The target was a DUF309 domain-containing protein from a marine metagenome.

Target sequence, possibly one domain of the protein: MWSEYYLVDRRFIQGLIQLSVSFVHMENGNIKGAKSLLNKSIEKFVEFKGVHRGIDVNNLLDQINRVSDAYENLISGDSFDWKIIPRI

Starting nanobody (VHH) binder, numbered sequentially like the target: QVQLQESGGGLVQTGGSLRLSCKASGRTSDVFNYAWSRQAPGKQREFVASILVIGNVPYYSGSVKGRFTVSRDNAKETVYLQMNDLKPEDSAVYYCAALVVPRVSGKYVLEYYWGRGTQVTVSS

Structure prediction before any mutation:
């Protein structure tokens, strides 16, 4: 029982890490790596309905999908529009 | 808004150690994950380590696993990167980042913040 919770929660945490690393790759201009990790994060988050660890996963997915669209619409040589994701 | 300020960089010899700090300020209660990345001259910025706020769960790139340790002091709103057994290949500007995710009863946006970085130079 506790091991099932642990495994499910571990997958959610993996999704968050993958999301973070996707942004690192995109900042670095590794568009292919950024897309791959973003998709892997989506695969994790779709397993969760509603709220997990106080996070509104449906809202998170909506925002990640907008990022995914922006990744897919990049033309070779264009810089990513970080207005979709606030940064310093 | 979240502001991040890195410190603790400097010059060190091969085999030496440094401890980097990342001081977070602003709406830090909304941060879910902190990450370290680094960028050497002429190279792409690469992931180094991250720490998930809930449970302080660390994660490392293969190139630094076993040599670097990420940790967090919640009371000080500070994330640390302890770097041991440093190599010339570790020379880079090290950046701290913070991820904010939508919450049921709070922040409803996905946000990602970077600091200005701190220079680490490892001499042979």

All structures and binding changes described here came from computational prediction, and none was observed in an experiment.

K107S, in the binder's CDR3, gave a higher predicted affinity than the starting design. Neither the long, charged lysine nor the small serine held a steady contact with the target, and binder Gln44 lost its hydrogen bond to the backbone of target Asn28. The contacts therefore did not explain the gain. This mutant became the running best.

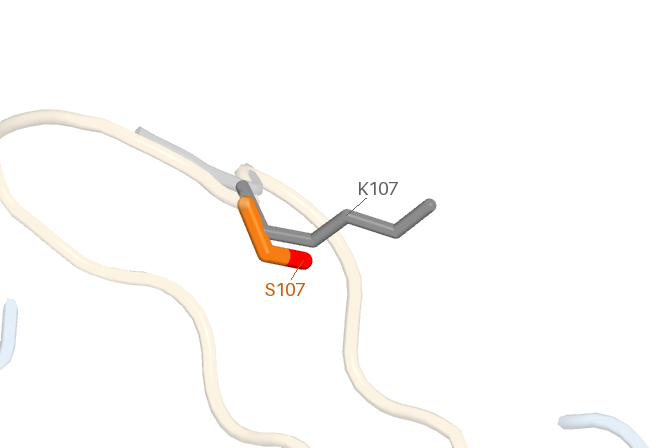
K107S, with the old side chain gray and the new one orange; target residues are blue in the close-ups, but none is near enough to appear here. Dashes in these pictures mark polar contacts in a single prediction; the text goes by what most predictions agree on, which may be fewer bonds.

With V109R, computed binding stayed about level. This CDR3 valine had only grazed target Gln63, and the arginine only grazed target Lys83. Binder Arg45 gained a hydrogen bond to target Asn28, while CDR3 lost its hold on target Val51, Gly54 and Ile55. The replacement was not kept.

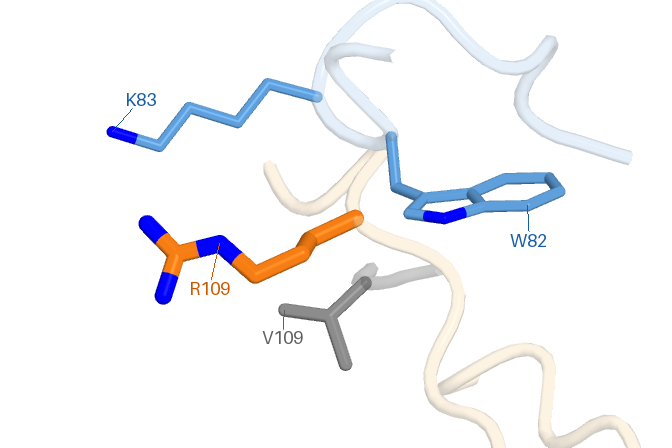
V109R near target Trp82 and Lys83, with the old binder laid onto the new pose.

Y108W scored below the running best. The CDR3 tyrosine had hydrogen-bonded through its backbone to target Asn59 and Gln63, and with tryptophan the binder could not be placed reliably. Tryptophan has the same backbone groups, so its larger ring may have disturbed the loop's position.

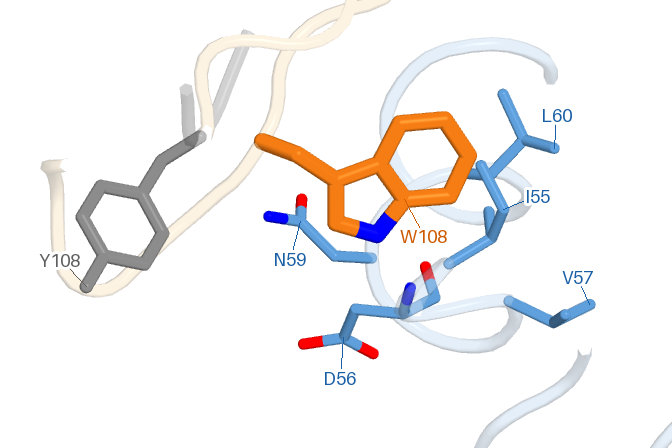
Y108W laid onto the earlier pose, near target Ile55, Asp56, Asn59 and Leu60.

Predicted affinity was far lower for S50W + P102D, which yielded no dependable pose. In CDR2, Ser50 had just brushed target Ile17. In CDR3, Pro102 had rested against target Asn59 and Leu60 and made a backbone hydrogen bond with target Asp56. Either crowding by tryptophan or swapping a rigid proline for a charged residue could have been responsible.

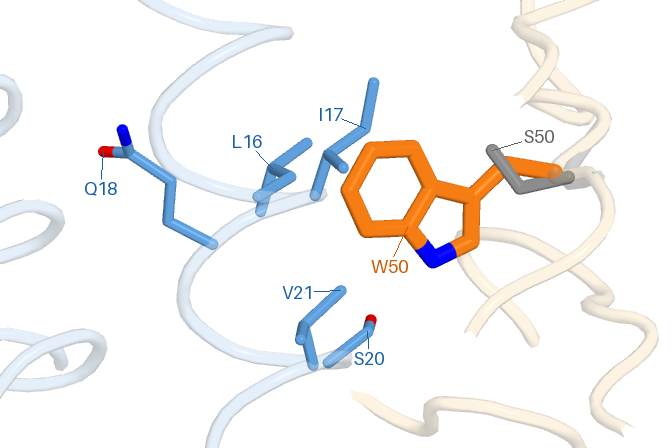
S50W laid onto the earlier pose, near target Leu16, Ile17, Ser20 and Val21.

L99Q + V104I, both in CDR3, sent computed binding far down and left the pose uncertain. Leu99 had lain against target Leu19 and Phe23, a nonpolar surface that would offer little to a glutamine amide. Val104 had touched target Val51 and paired its backbone with target Gly54. Glutamine was the sharper chemical change, but the two effects could not be separated.

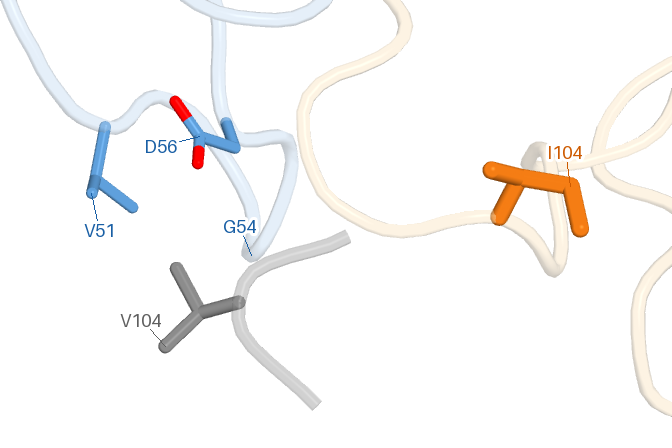
V104I laid onto the earlier pose, beside target Val51, Gly54 and Asp56.

Y59K + P102T scored far below the running best, with no trustworthy placement on the target. Tyr59 in CDR2 had covered target Ile17, and lysine replaced that broad ring with a flexible, charged chain. Threonine removed the proline ring that had met target Asn59 and Leu60. Either loss could have mattered.

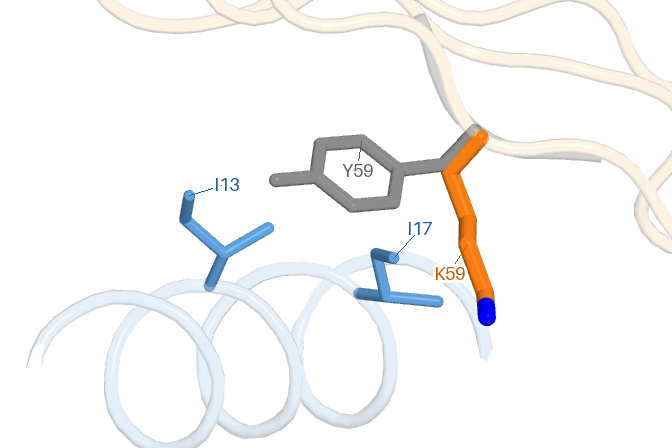
Y59K laid onto the earlier pose, near target Ile13 and Ile17.

For L52Y + P102I, predicted affinity was far lower and the binder found no settled position. Leu52 in CDR2 had contacted target Ile13, where tyrosine may have been too bulky. Position 102 had now lost its proline to charged, polar and hydrophobic residues with similar results. That suggested proline helped shape the loop, although it had never been replaced alone.

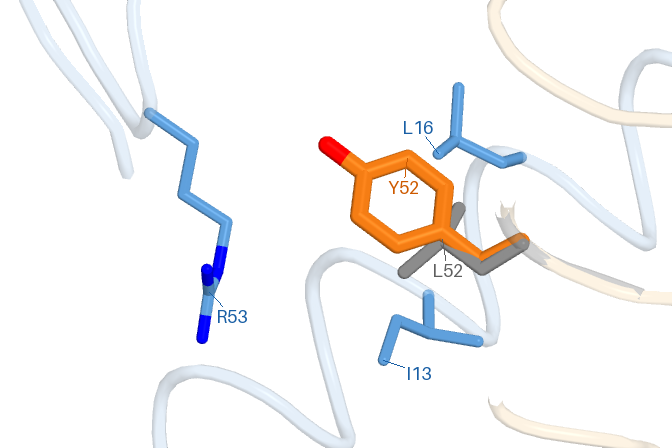
L52Y laid onto the earlier pose, near target Ile13, Leu16 and Arg53.

V109S + L110W scored far above the running best. In CDR3, Val109 had only skimmed target Gln63, and serine made no steady contact. Leu110 had sat against target Phe23 and Gln63, with a backbone hydrogen bond to the latter. Tryptophan kept Phe23, reached Ile85, Pro86 and Ile88 in the target's C-terminal loop, and hydrogen-bonded to the Pro86 backbone. Its broad indole ring seemed well suited to spanning these nonpolar residues, though this pair alone could not assign the credit.

The pose also shifted. Binder Phe32 and Ala35 gained contacts with target Ser20 and Val24, respectively, and binder Gln44 regained its bond to target Asn28. Binder Phe32 left target Ile55, binder Leu52 left target Ile13, and the salt bridge from binder Arg45 to target Glu27 was lost. Both replacements joined K107S in the running best.

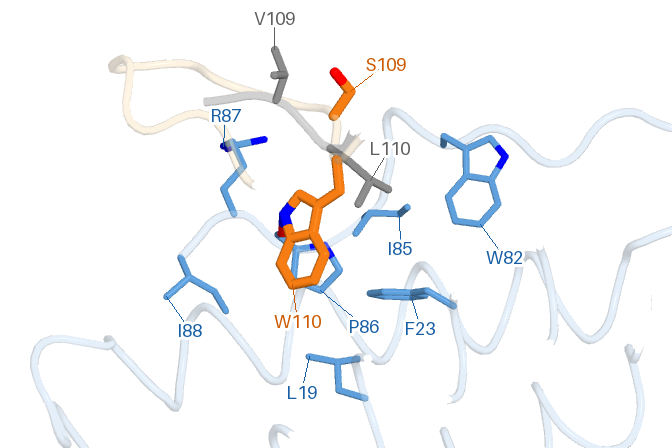
V109S + L110W with target Phe23, Ile85, Pro86 and Ile88, the old binder laid onto the new pose.

Computed binding went far down with L52F. In the shifted pose, binder Leu52 had nestled against Leu16 and Ile17 on a target helix, whereas the phenylalanine mutant could not be positioned with confidence. Both side chains are hydrophobic, so shape was the likely problem. A flat ring may not fit where a branched leucine did, which also agreed with the earlier tyrosine mutant.

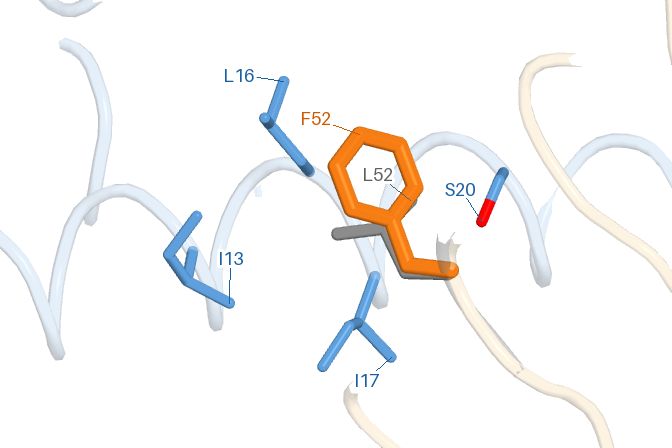
L52F laid onto the earlier pose, near target Ile13, Leu16, Ile17 and Ser20.

S107I left predicted affinity essentially unchanged. The binder's serine now touched target Arg87, while isoleucine made no lasting contact. That contact apparently counted for little, and serine stayed.

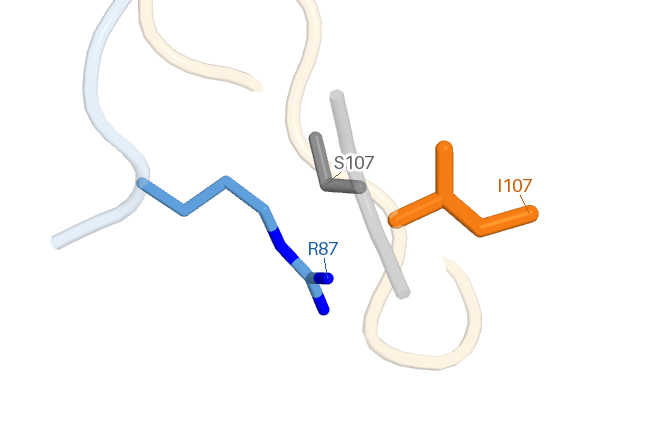
S107I beside target Arg87.

With S105G + Y112I, both in CDR3, computed binding went up. Ser105 had no steady partner, and glycine lightly touched target Arg87. Tyr112 had lain across target Phe23, Val24 and Glu27 and hydrogen-bonded to the backbone of target Ser20 and Val24. Isoleucine kept only the Glu27 contact, but binder Leu99 gained target Phe23 and Val24, and binder Leu52 regained target Ile13. The smaller residue may have let Leu99 settle against the helix, or glycine may have eased the loop's conformation. The pair was carried forward together as the running best.

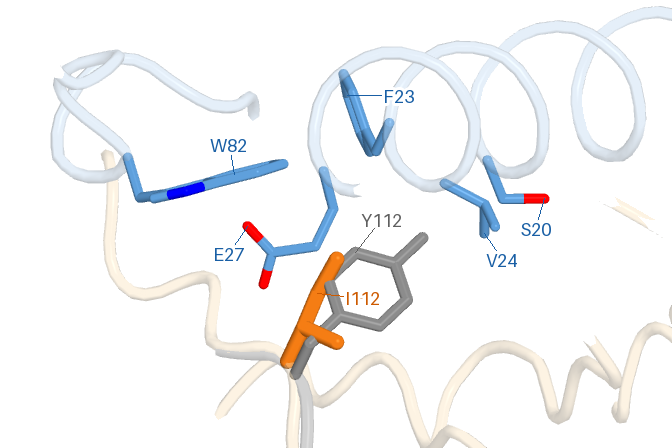
Y112I among target Ser20, Phe23, Val24 and Glu27.

L99I scored about the same as the running best. Binder Leu99 had touched target Ser20, Phe23 and Val24, and isoleucine retained only Val24. Binder Ile112 picked up Phe23 and binder Trp110 reached target Leu19, perhaps compensating for this and for contacts lost by binder Ala35 and Gln44. Leucine was retained.

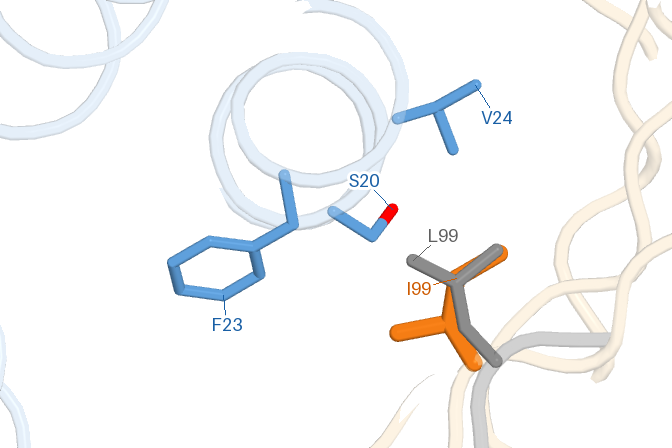
L99I against target Ser20, Phe23 and Val24.

Predicted affinity was far lower with L99I + W110L. Binder Ile99 touched only target Phe23. Leu110 kept Phe23 but gave up target Ile85 and Pro86 and returned to target Gln63. Binder Val104 recovered its earlier contacts and binder Glu111 formed a salt bridge with target Arg87, yet these did not make up the difference. Because L99I alone had been neutral, the drop pointed to the loss of tryptophan.

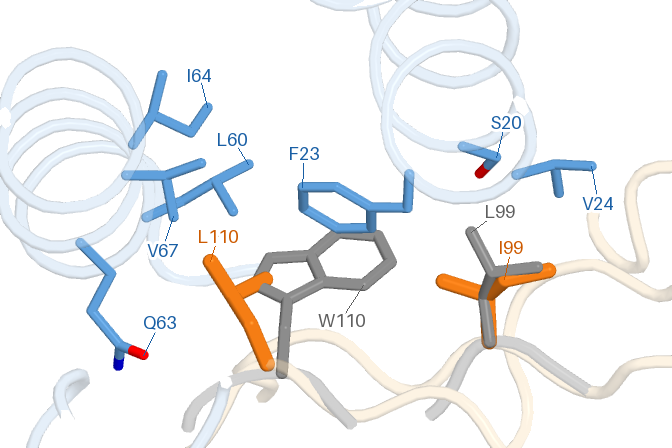
L99I + W110L near target Phe23, Val24, Leu60 and Gln63, with the old binder laid onto the new pose.

L52Q + Y108W scored far below the running best and gave no reliable pose. Binder Leu52 had contacted target Ile13, Leu16 and Ile17, a greasy patch probably ill suited to polar glutamine. Binder Tyr108 had leaned on target Lys83. Tryptophan at 108 had already lowered computed binding in the earlier pose, so both replacements were suspect.

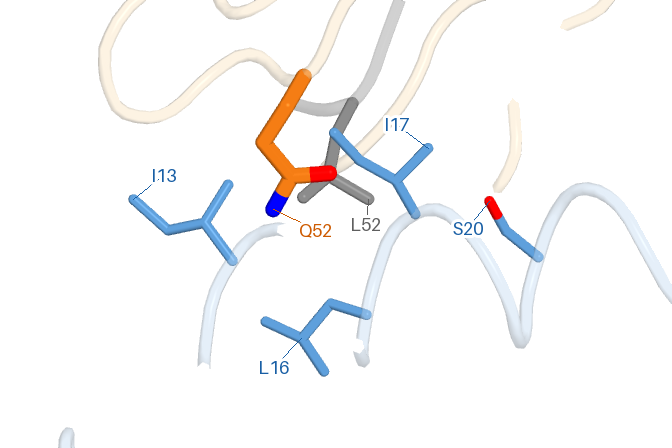
L52Q near target Ile13, Leu16, Ile17 and Ser20.

V101I + W110L brought computed binding down. In CDR3, Val101 had touched target Ile88, and isoleucine held no steady contact. Leu110 kept only target Phe23, and binder Ala35 lost target Val24. Both replaced positions thus let go of the target's C-terminal loop, and either could have contributed.

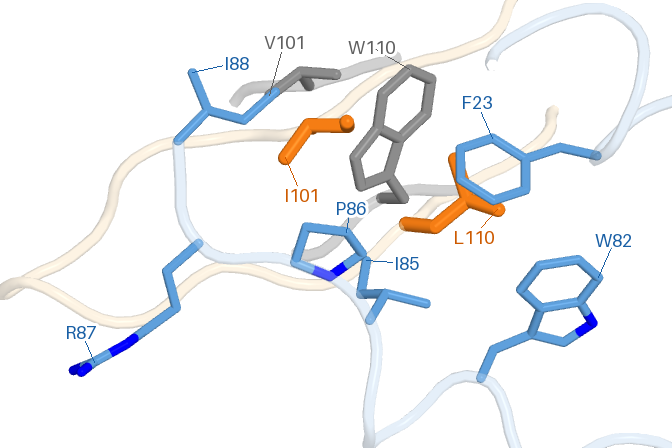
V101I + W110L near target Phe23, Ile85, Pro86 and Ile88.

Predicted affinity was lower for V104S + W110L. Neither valine nor serine at binder position 104 engaged the target steadily in this pose. Leu110 reached target Phe23, Trp82 and Ile85 but missed Pro86, which binder Tyr108 took up along with target Arg87. Binder Phe32 lost target Leu16, and binder Ala35 lost target Val24. Leucine seemed able to occupy the site without seating the binder as tryptophan had.

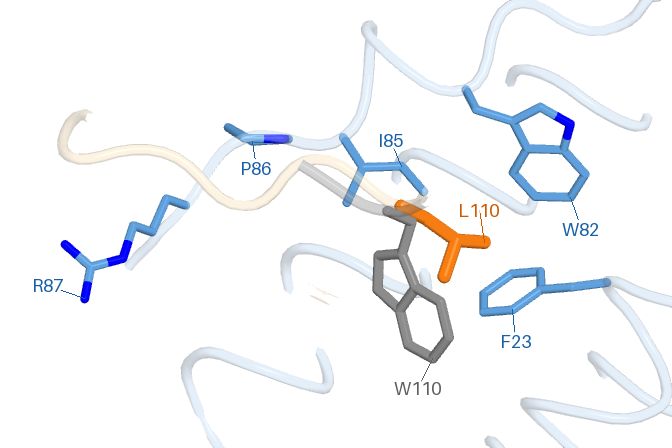
W110L among target Phe23, Trp82, Ile85 and Pro86.

V104S + E111S made no appreciable difference to computed binding. Neither CDR3 position had a steady target contact before or after, so the valine's bulk and the glutamate's charge appeared dispensable. The running best was unchanged.

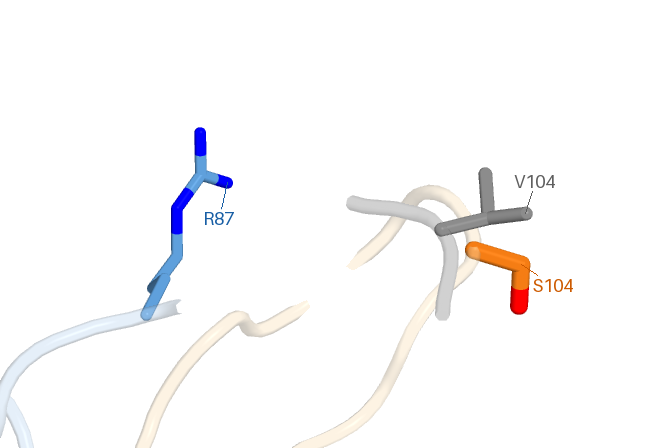
V104S, from the V104S + E111S mutant, near target Arg87.

V104S alone scored level with the running best, again without a steady contact at that position, and was not kept. Its neutrality indicated that W110L had caused the drop when the two were combined.

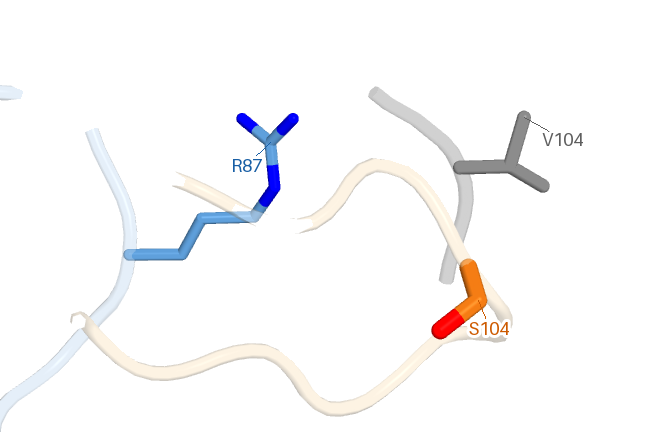
V104S near target Arg87.

The overall best design carried S105G + K107S + V109S + L110W + Y112I. Its predicted affinity was far higher than that of the starting nanobody, and its interface was modelled with confidence.

Final sequence: QVQLQESGGGLVQTGGSLRLSCKASGRTSDVFNYAWSRQAPGKQREFVASILVIGNVPYYSGSVKGRFTVSRDNAKETVYLQMNDLKPEDSAVYYCAALVVPRVGGSYSWEIYWGRGTQVTVSS

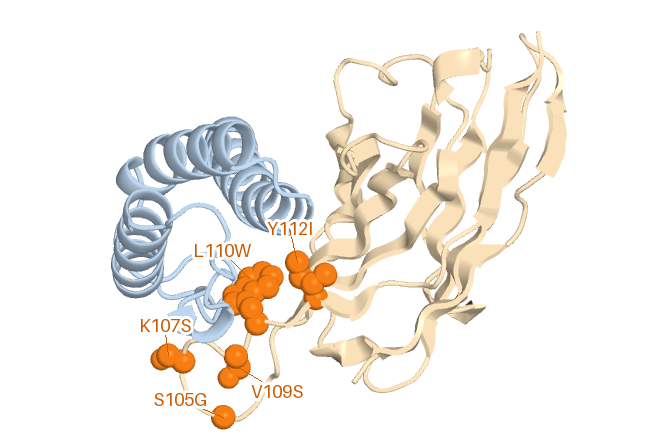
The whole final complex, with the target pale blue, the binder pale orange and side chains that differ from the start shown as orange spheres.

The predictions favored a binder that covered the target's largely nonpolar helical face from Ile13 to Val24 and also reached its C-terminal loop. The clearest preferences were for tryptophan at binder position 110, bridging target Phe23 to Ile85 and Pro86, and leucine at 52, against target Ile13, Leu16 and Ile17. Position 99 accepted leucine or isoleucine near target Val24, and isoleucine at 112 was favored together with glycine at 105. Binder Phe32, Phe47 and Tyr59 added aromatic cover along the helix, while framework residues Ser37, Gln44, Arg45 and Trp114 hydrogen-bonded around target Glu27 and Asn28, though none of these was tested alone. Binder positions 104, 107 and 111 tolerated the replacements tried in the later pose.

The predictions argued against shrinking Trp110 to leucine, putting an aromatic ring at 52, or enlarging Tyr108 to tryptophan. With less certainty, because these came only in pairs, they also disfavored glutamine at 52 or 99, lysine at 59, tryptophan at 50 and replacing Pro102.